Engineer: A tryptophan sits on a strand of this arginine-rich site, on a DUF4279 domain-containing protein from unclassified Candidatus Rokubacteria.

The target is: MERYTLDLLIDHPDMSPDTITRRLGLAPQYSWARGEPRRTPAGTRLGGVRRETMWRHVIRKKGRRNFFGGLREFVTRLRRKRDFLAQLTSGGGRVTLIVNLPGDVNMGDVLEPQTLRLLSELGMELGVEVFPKMR

The starting nanobody is: QVQLQESGGGLVQAGGSLRLSCAASGSTVYNATSTWYRQAPGKQREWVATMYYNGSTEYASSVEGRFTLSRDNAKNTVYLQMNSLKPEDTAVYYCNLLKFGMEYWGQGTQVTVSS

Here is the predicted structure of the unmutated complex.
């Protein structure tokens, strides 16, 4: 069964993760606020504080062969949030949409000019990560 | 797998300089936020300096003006230039890399500043 993920990653110098969640209407799987104490996932304090806000929403896809088509669908829905995305980037934030692909299968797709224009219009970066699967 | 290797620590007299290196493998330092922390014996790890993905830097007040971050993308390495060292700077220095929401740590390198 072919799988990939689409991750919306936001880094911001000071906007809270709760504001990002509310304004986008998307719940993050991972987040922290600037100034939050650093901790391991188990909760052990590491010393120091987070120096910027991080917010990451993960969309898992199954059975899809057209991962740039899935990306286009998601970016199109984000168009309704254009003003907020502009607020994020003008405030020093960084908005990245990451396609995470398995590295042990043949996966290819075409990124259409319309999708490229949407990403540019919304001030979004595109990341692609390929993860080898050793099993 | 991402791995970080610190180097460049050692013994130096007060007022001296050292350059710490943090070499990354399995990921690039470009488009990542890198941070140096330090830990003196019996103390908690404290923040020293951060270089953000866009190249901007922040420094703890205790090191501002004496320490300088830089990045060499071709060598996939982040540097901490430490000048005008003081005995208070004695610690193990740790490199941290944050990329796409994932954090990675090096093993640390010892810096000892004698008076």
């Amino acid at each position: 069964m072919e799988r990939y993920t689409l991750d919306l990653l936001i880094d911001h110098p000071d906007m809270s993760p709760d504001t990002i969640t509310r304004r986008l209407g998307l719940a993050p799987q991972y987040s922290w606020a600037r100034g939050e104490p650093r901790r391991t996932p188990a909760g052990t304090r590491l010393g120091g504080v987070r120096r910027e806000t991080m917010w990451r929403h993960v969309i898992r896809k199954k059975g899809r062969r057209n991962f740039f088509g899935g990306l286009r669908e998601f970016v199109t829905r984000l168009r309704r949030k254009r003003d907020f995305l502009a607020q994020l980037t003008s405030g020093g934030g960084r908005v990245t949409l990451i396609v995470n692909l398995p590295g042990d299968v043949n996966m290819g797709d075409v990124l259409e000019p319309q999708t490229l224009r949407l990403l540019s219009e919304l001030g979004m970066e595109l990341g692609v990560e390929v993860f080898p699967k050793m099993r | 797998q991402v791995q970080l290797q610190e180097s460049g620590g050692g013994l130096v007299q007060a007022g001296g300089s050292l350059r710490l290196s943090c070499a990354a493998s399995g990921s690039t330092v470009y488009n990542a936020t890198s941070t140096w922390y330090r830990q003196a014996p019996g103390k908690q790890r404290e923040w020293v300096a951060t270089m953000y993905y866009n190249g901007s830097t922040e420094y703890a007040s205790s090191v501002e003006g004496r320490f300088t971050l830089s990045r060499d993308n071709a060598k996939n390495t982040v540097y901490l230039q430490m000048n005008s060292l003081k005995p208070e700077d004695t610690a193990v220095y740790y490199c941290n890399l944050l990329k796409f929401g994932m954090e990675y740590w090096g093993q640390g390198t010892q810096v000892t500043v004698s008076s």

Analyst: All structures and binding effects here are computed, not measured. Numbering runs sequentially along each chain, without an antibody scheme. Every substitution is in the binder, and each mutant faces the incumbent, the best design so far.

Engineer: Which better describes E to W at position 103, in CDR3: a stronger binder or a weaker one?

Analyst: A weaker one, by prediction. E103 forms salt bridges with the target's R38 and R50, which neutral tryptophan cannot replace. The mutant has no reliable pose.

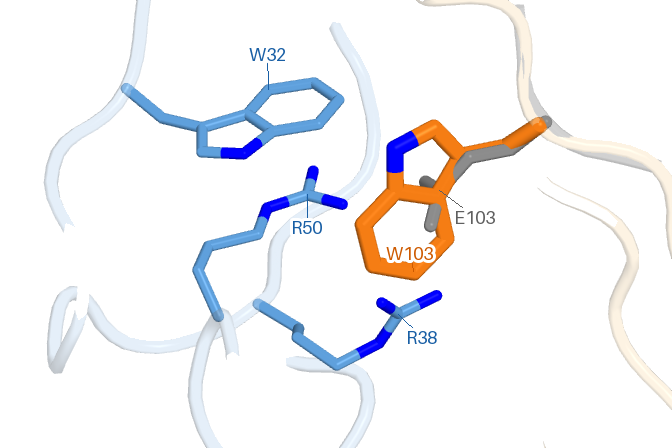
E to W at position 103, overlaid on the incumbent's pose near W32, R38 and R50, with the old side chain gray, the new orange and target residues blue. Each close-up shows one of several predicted models, with close polar atoms joined by dashes; only those that persist from model to model count as bonds in the text.

Engineer: Is E to W at position 58, in CDR2, stronger or weaker?

Analyst: Weaker, as modelled. E58 pairs with the target's R51, and losing that charge may be why the mutant's placement is uncertain.

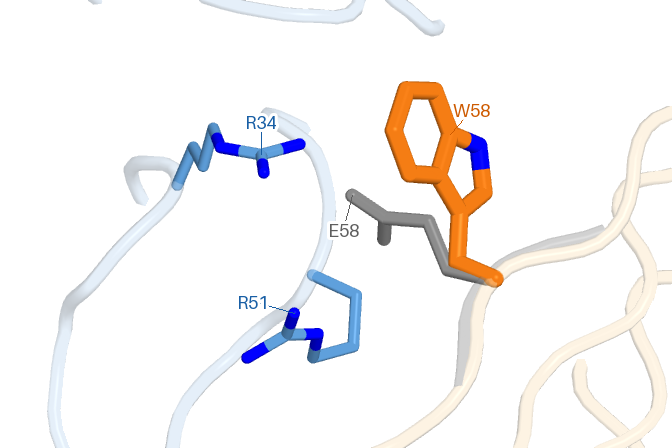
E to W at position 58, overlaid near target R34 and R51.

Engineer: Would G to F at position 101, in CDR3, make a stronger or weaker candidate?

Analyst: Weaker, the prediction suggests. G101 only grazes the target's L9, M54 and R56. No convincing pose emerges; perhaps a rigid ring fits that space poorly.

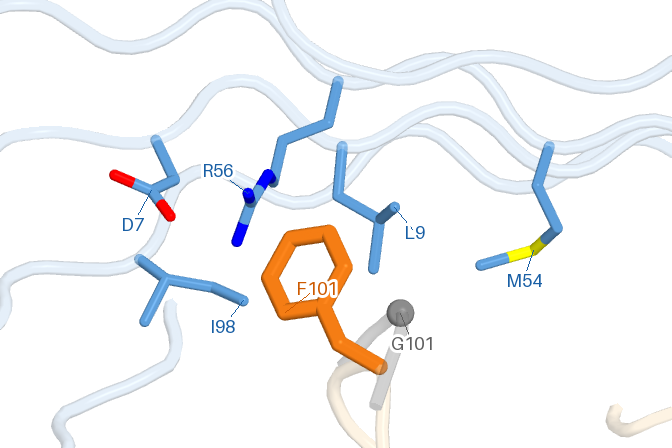
G to F at position 101, with target L9, M54 and R56.

Engineer: Is the binder improved by Y to K at position 52 with E to I at position 103?

Analyst: It appears not; predicted binding worsens, with no dependable pose. Y52 in CDR2 rests against the target's R51 and E52. Lysine could repel R51, and isoleucine cannot keep E103's salt bridges, so either could be responsible.

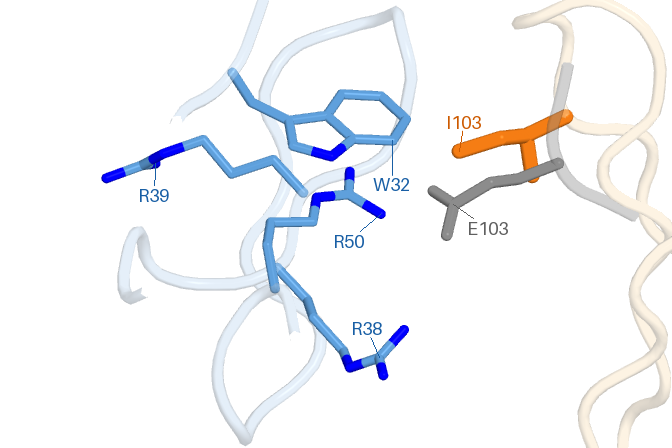
E to I at position 103, with target R38 and R50.

Engineer: Does E to R at position 58 with G to P at position 101 weaken or strengthen binding?

Analyst: It greatly weakens predicted binding, leaving the pose unresolved. Arginine reverses the charge facing the target's R51, while proline restricts CDR3's backbone. Their effects cannot be separated.

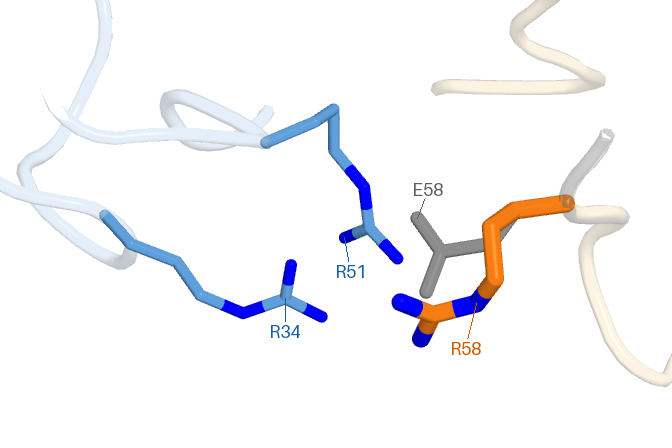
E to R at position 58, overlaid near target R34 and R51.

Engineer: Which describes Y to F at position 53 with F to A at position 100: stronger or weaker?

Analyst: Weaker, computationally, and without a trustworthy pose. Y53 in CDR2 leans on the target's R94. F100 in CDR3 covers target L9, I98 and E129, and its backbone hydrogen-bonds to R56. Removing that ring seems a bigger disturbance than removing a hydroxyl, but neither is isolated.

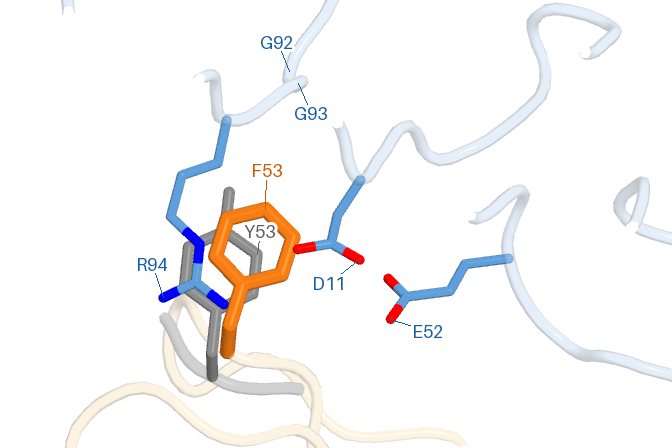
Y to F at position 53, with target D11, G93 and R94.

Engineer: Is T to F at position 33, in CDR1, stronger or weaker?

Analyst: Stronger, as predicted, and it becomes the incumbent. Threonine scarcely reaches the target's E52, whereas phenylalanine lies against both D11 and E52, probably filling a gap. Binder Y52 also gains a hydrogen bond to R34, Y53 gains one to G93's backbone, and L98 now meets the target's E52.

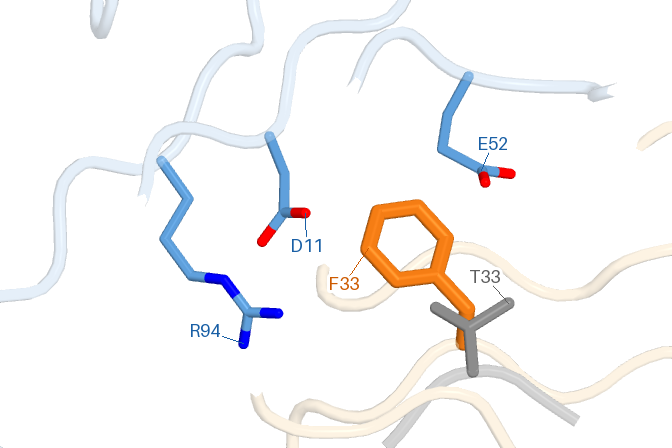
T to F at position 33, with target D11, E52 and R94.

Engineer: Would Y to D at position 52 with E to K at position 58 make a stronger or weaker candidate?

Analyst: Far weaker, it seems from the prediction, with no settled pose. In the incumbent, Y52 hydrogen-bonds to the target's R34 and R51's backbone, and E58 bridges both arginines. The mutant drops the ring and puts a positive charge there; both may hurt.

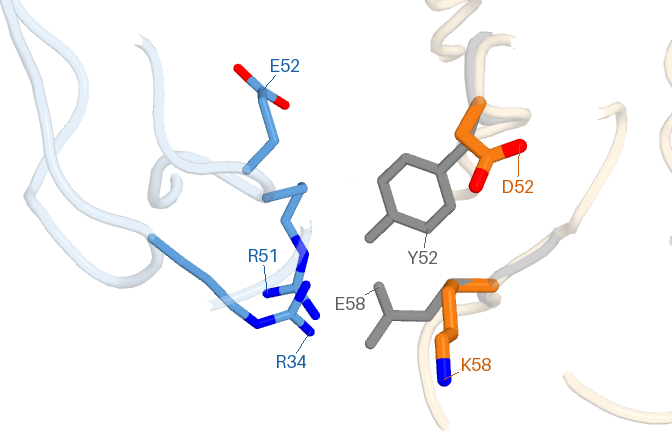
Y to D at position 52 and E to K at position 58, overlaid near target R34 and R51.

Engineer: Is the binder improved by Y to R at position 53?

Analyst: It appears not; predicted binding is about level, so the incumbent stays. Tyrosine hydrogen-bonds to the backbone of target G92 and G93. Arginine trades those bonds for salt bridges with D11 and E125, but sits near positive R94. Gains and costs plausibly cancel.

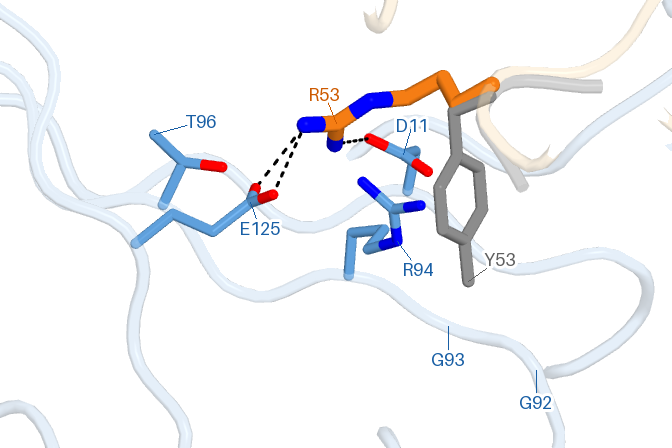
Y to R at position 53, with target D11, R94 and E125.

Engineer: Does F to E at position 33 weaken or strengthen binding?

Analyst: It weakens it, in the model. Glutamate leaves the target's D11 and E52, perhaps repelled, and bridges R38 in a shifted pose. New contacts form with target L46, but binder N31 loses its backbone bond to R94 and W47 leaves R51. A new salt bridge need not mean a better design.

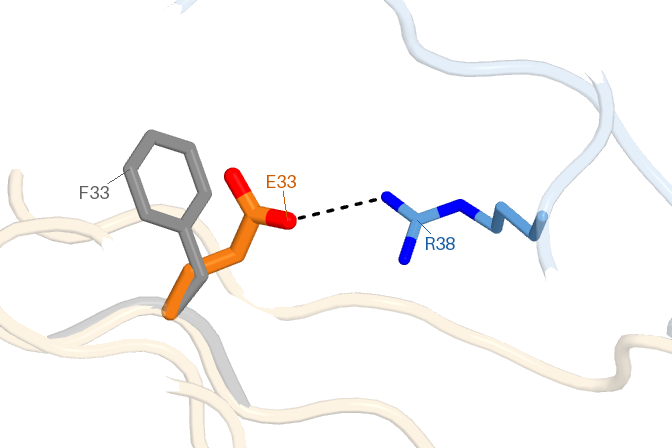
F to E at position 33 near target R38, with the old binder laid onto the new pose.

Engineer: Which describes L to P at position 98, in CDR3: stronger or weaker?

Analyst: Weaker, by prediction, and its docking is unclear. L98 nestles against the target's W32 and E52. Proline probably reaches less far and distorts the loop.

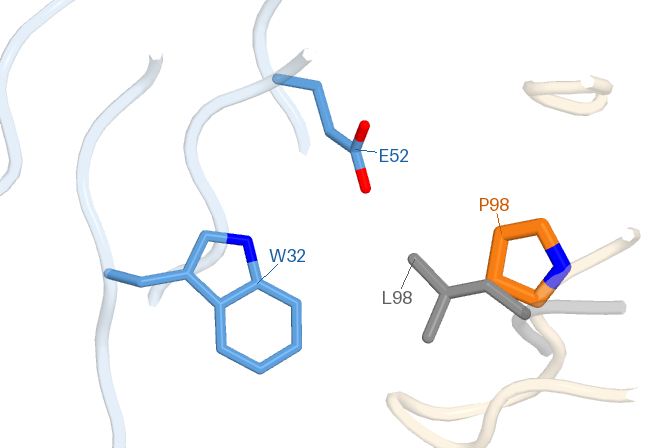
L to P at position 98, with target W32 and E52.

Engineer: Is G to M at position 101 stronger or weaker?

Analyst: Stronger, as computed, so M101 joins F33 in the incumbent. Glycine just brushes the target's L9 and W32; methionine settles against L9, Y30, W32, M54 and R56. Binder F33 and L98 also gain contact with M54. Flexibility may suit this largely hydrophobic patch better than phenylalanine's ring, though that mutant lacked F33.

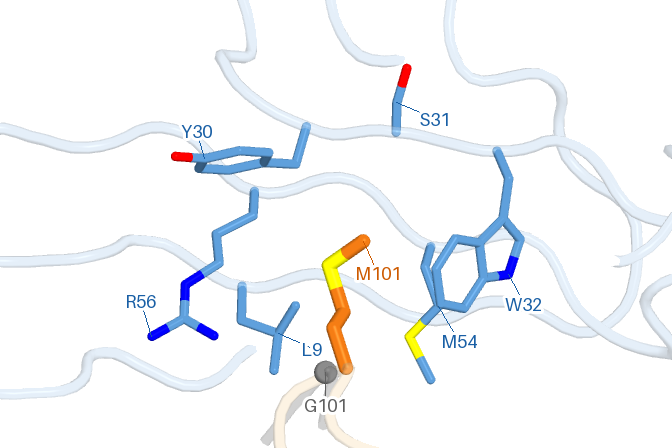
G to M at position 101, with target L9, Y30, W32, M54 and R56.

Engineer: Would N to G at position 54, in CDR2, make a stronger or weaker candidate?

Analyst: Much weaker, the model suggests, with no credible pose. N54 has no consistent target contact, so contacts don't explain this. Glycine might loosen the loop.

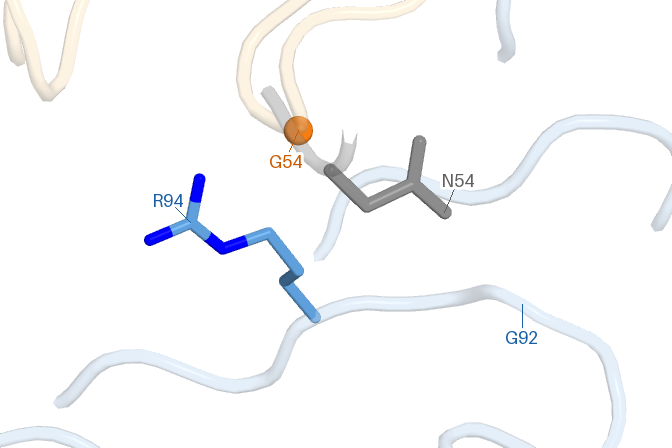
N to G at position 54, with target G92 and R94.

Engineer: Is the binder improved by N to W at position 31 with Y to G at position 53?

Analyst: It appears not; modelled binding worsens. In CDR1, N31's backbone hydrogen-bonds to the target's R94, while tryptophan only skims that area. Glycine keeps a backbone bond to G92 but gives up Y53's packing on D11 and R94. Despite some new contacts, framework Y37 also loses the target's R38. Neither substitution can be singled out.

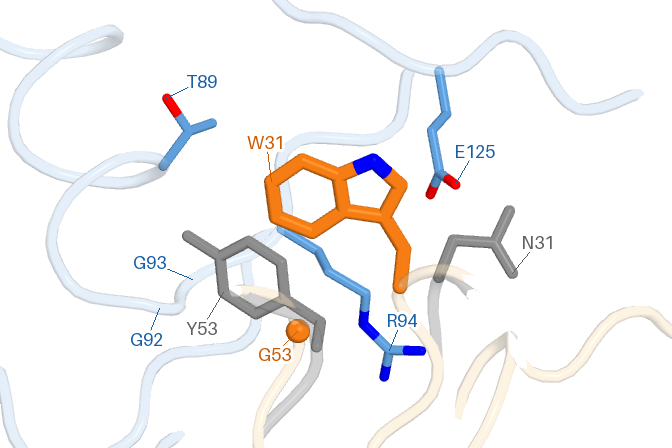
Y to G at position 53 and N to W at position 31 near target G92, R94 and E125, with the old binder laid onto the new pose.

Engineer: Does N to E at position 31 weaken or strengthen binding?

Analyst: It sharply weakens predicted binding, and no firm pose remains. An acid near the target's R94 sounds attractive, but N31 bonds to it through the backbone. The contacts leave this drop unexplained.

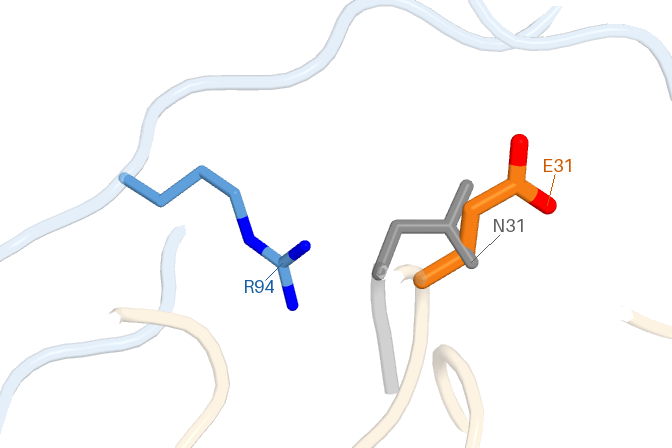
N to E at position 31, overlaid near target R94.

Engineer: Which describes Y to F at position 52 with Y to R at position 53: stronger or weaker?

Analyst: Stronger, by prediction, and both are kept. F52 retains packing on the target's P13 and R51 without tyrosine's hydrogen bonds. R53 replaces bonds to G92 and G93 with salt bridges to D11 and E125, while binder N31 loses its backbone bond to R94. R53 alone is neutral in the background lacking M101, so credit belongs to the pair.

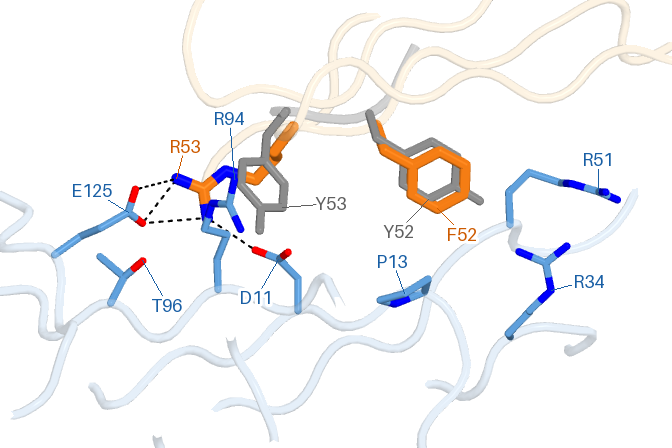
Y to F at position 52 and Y to R at position 53, with target D11, P13, R51 and E125.

Engineer: Which design is best overall?

Analyst: That mutant, carrying F33, F52, R53 and M101. It is predicted to bind far better than the start, with moderate confidence in its interface.

Its sequence is: QVQLQESGGGLVQAGGSLRLSCAASGSTVYNAFSTWYRQAPGKQREWVATMFRNGSTEYASSVEGRFTLSRDNAKNTVYLQMNSLKPEDTAVYYCNLLKFMMEYWGQGTQVTVSS

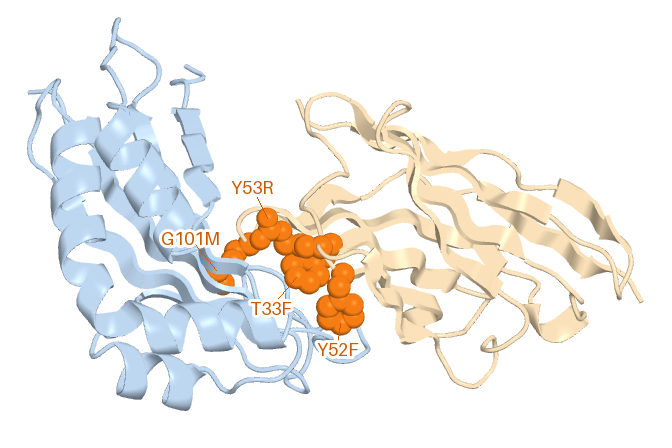
The final complex, target pale blue and binder pale orange, with changed side chains as orange spheres.

Engineer: What does this target want from a binder?

Analyst: The predictions favor acids at binder positions 58 and 103, facing the target's R34/R51 and R38/R50 pairs, with framework Y37 and W47 supporting R38 and R51. They favor hydrophobic packing from F33, L98 and F100, and flexible methionine at 101 beside the target's W32 and M54. In CDR2, they favor phenylalanine at 52 together with arginine at 53, which reaches the target's D11 and E125.

They disfavor removing either acid, placing glutamate at 31 or 33, proline at 98 or phenylalanine at 101, and swapping N54 for glycine, even though N54 makes no lasting contact.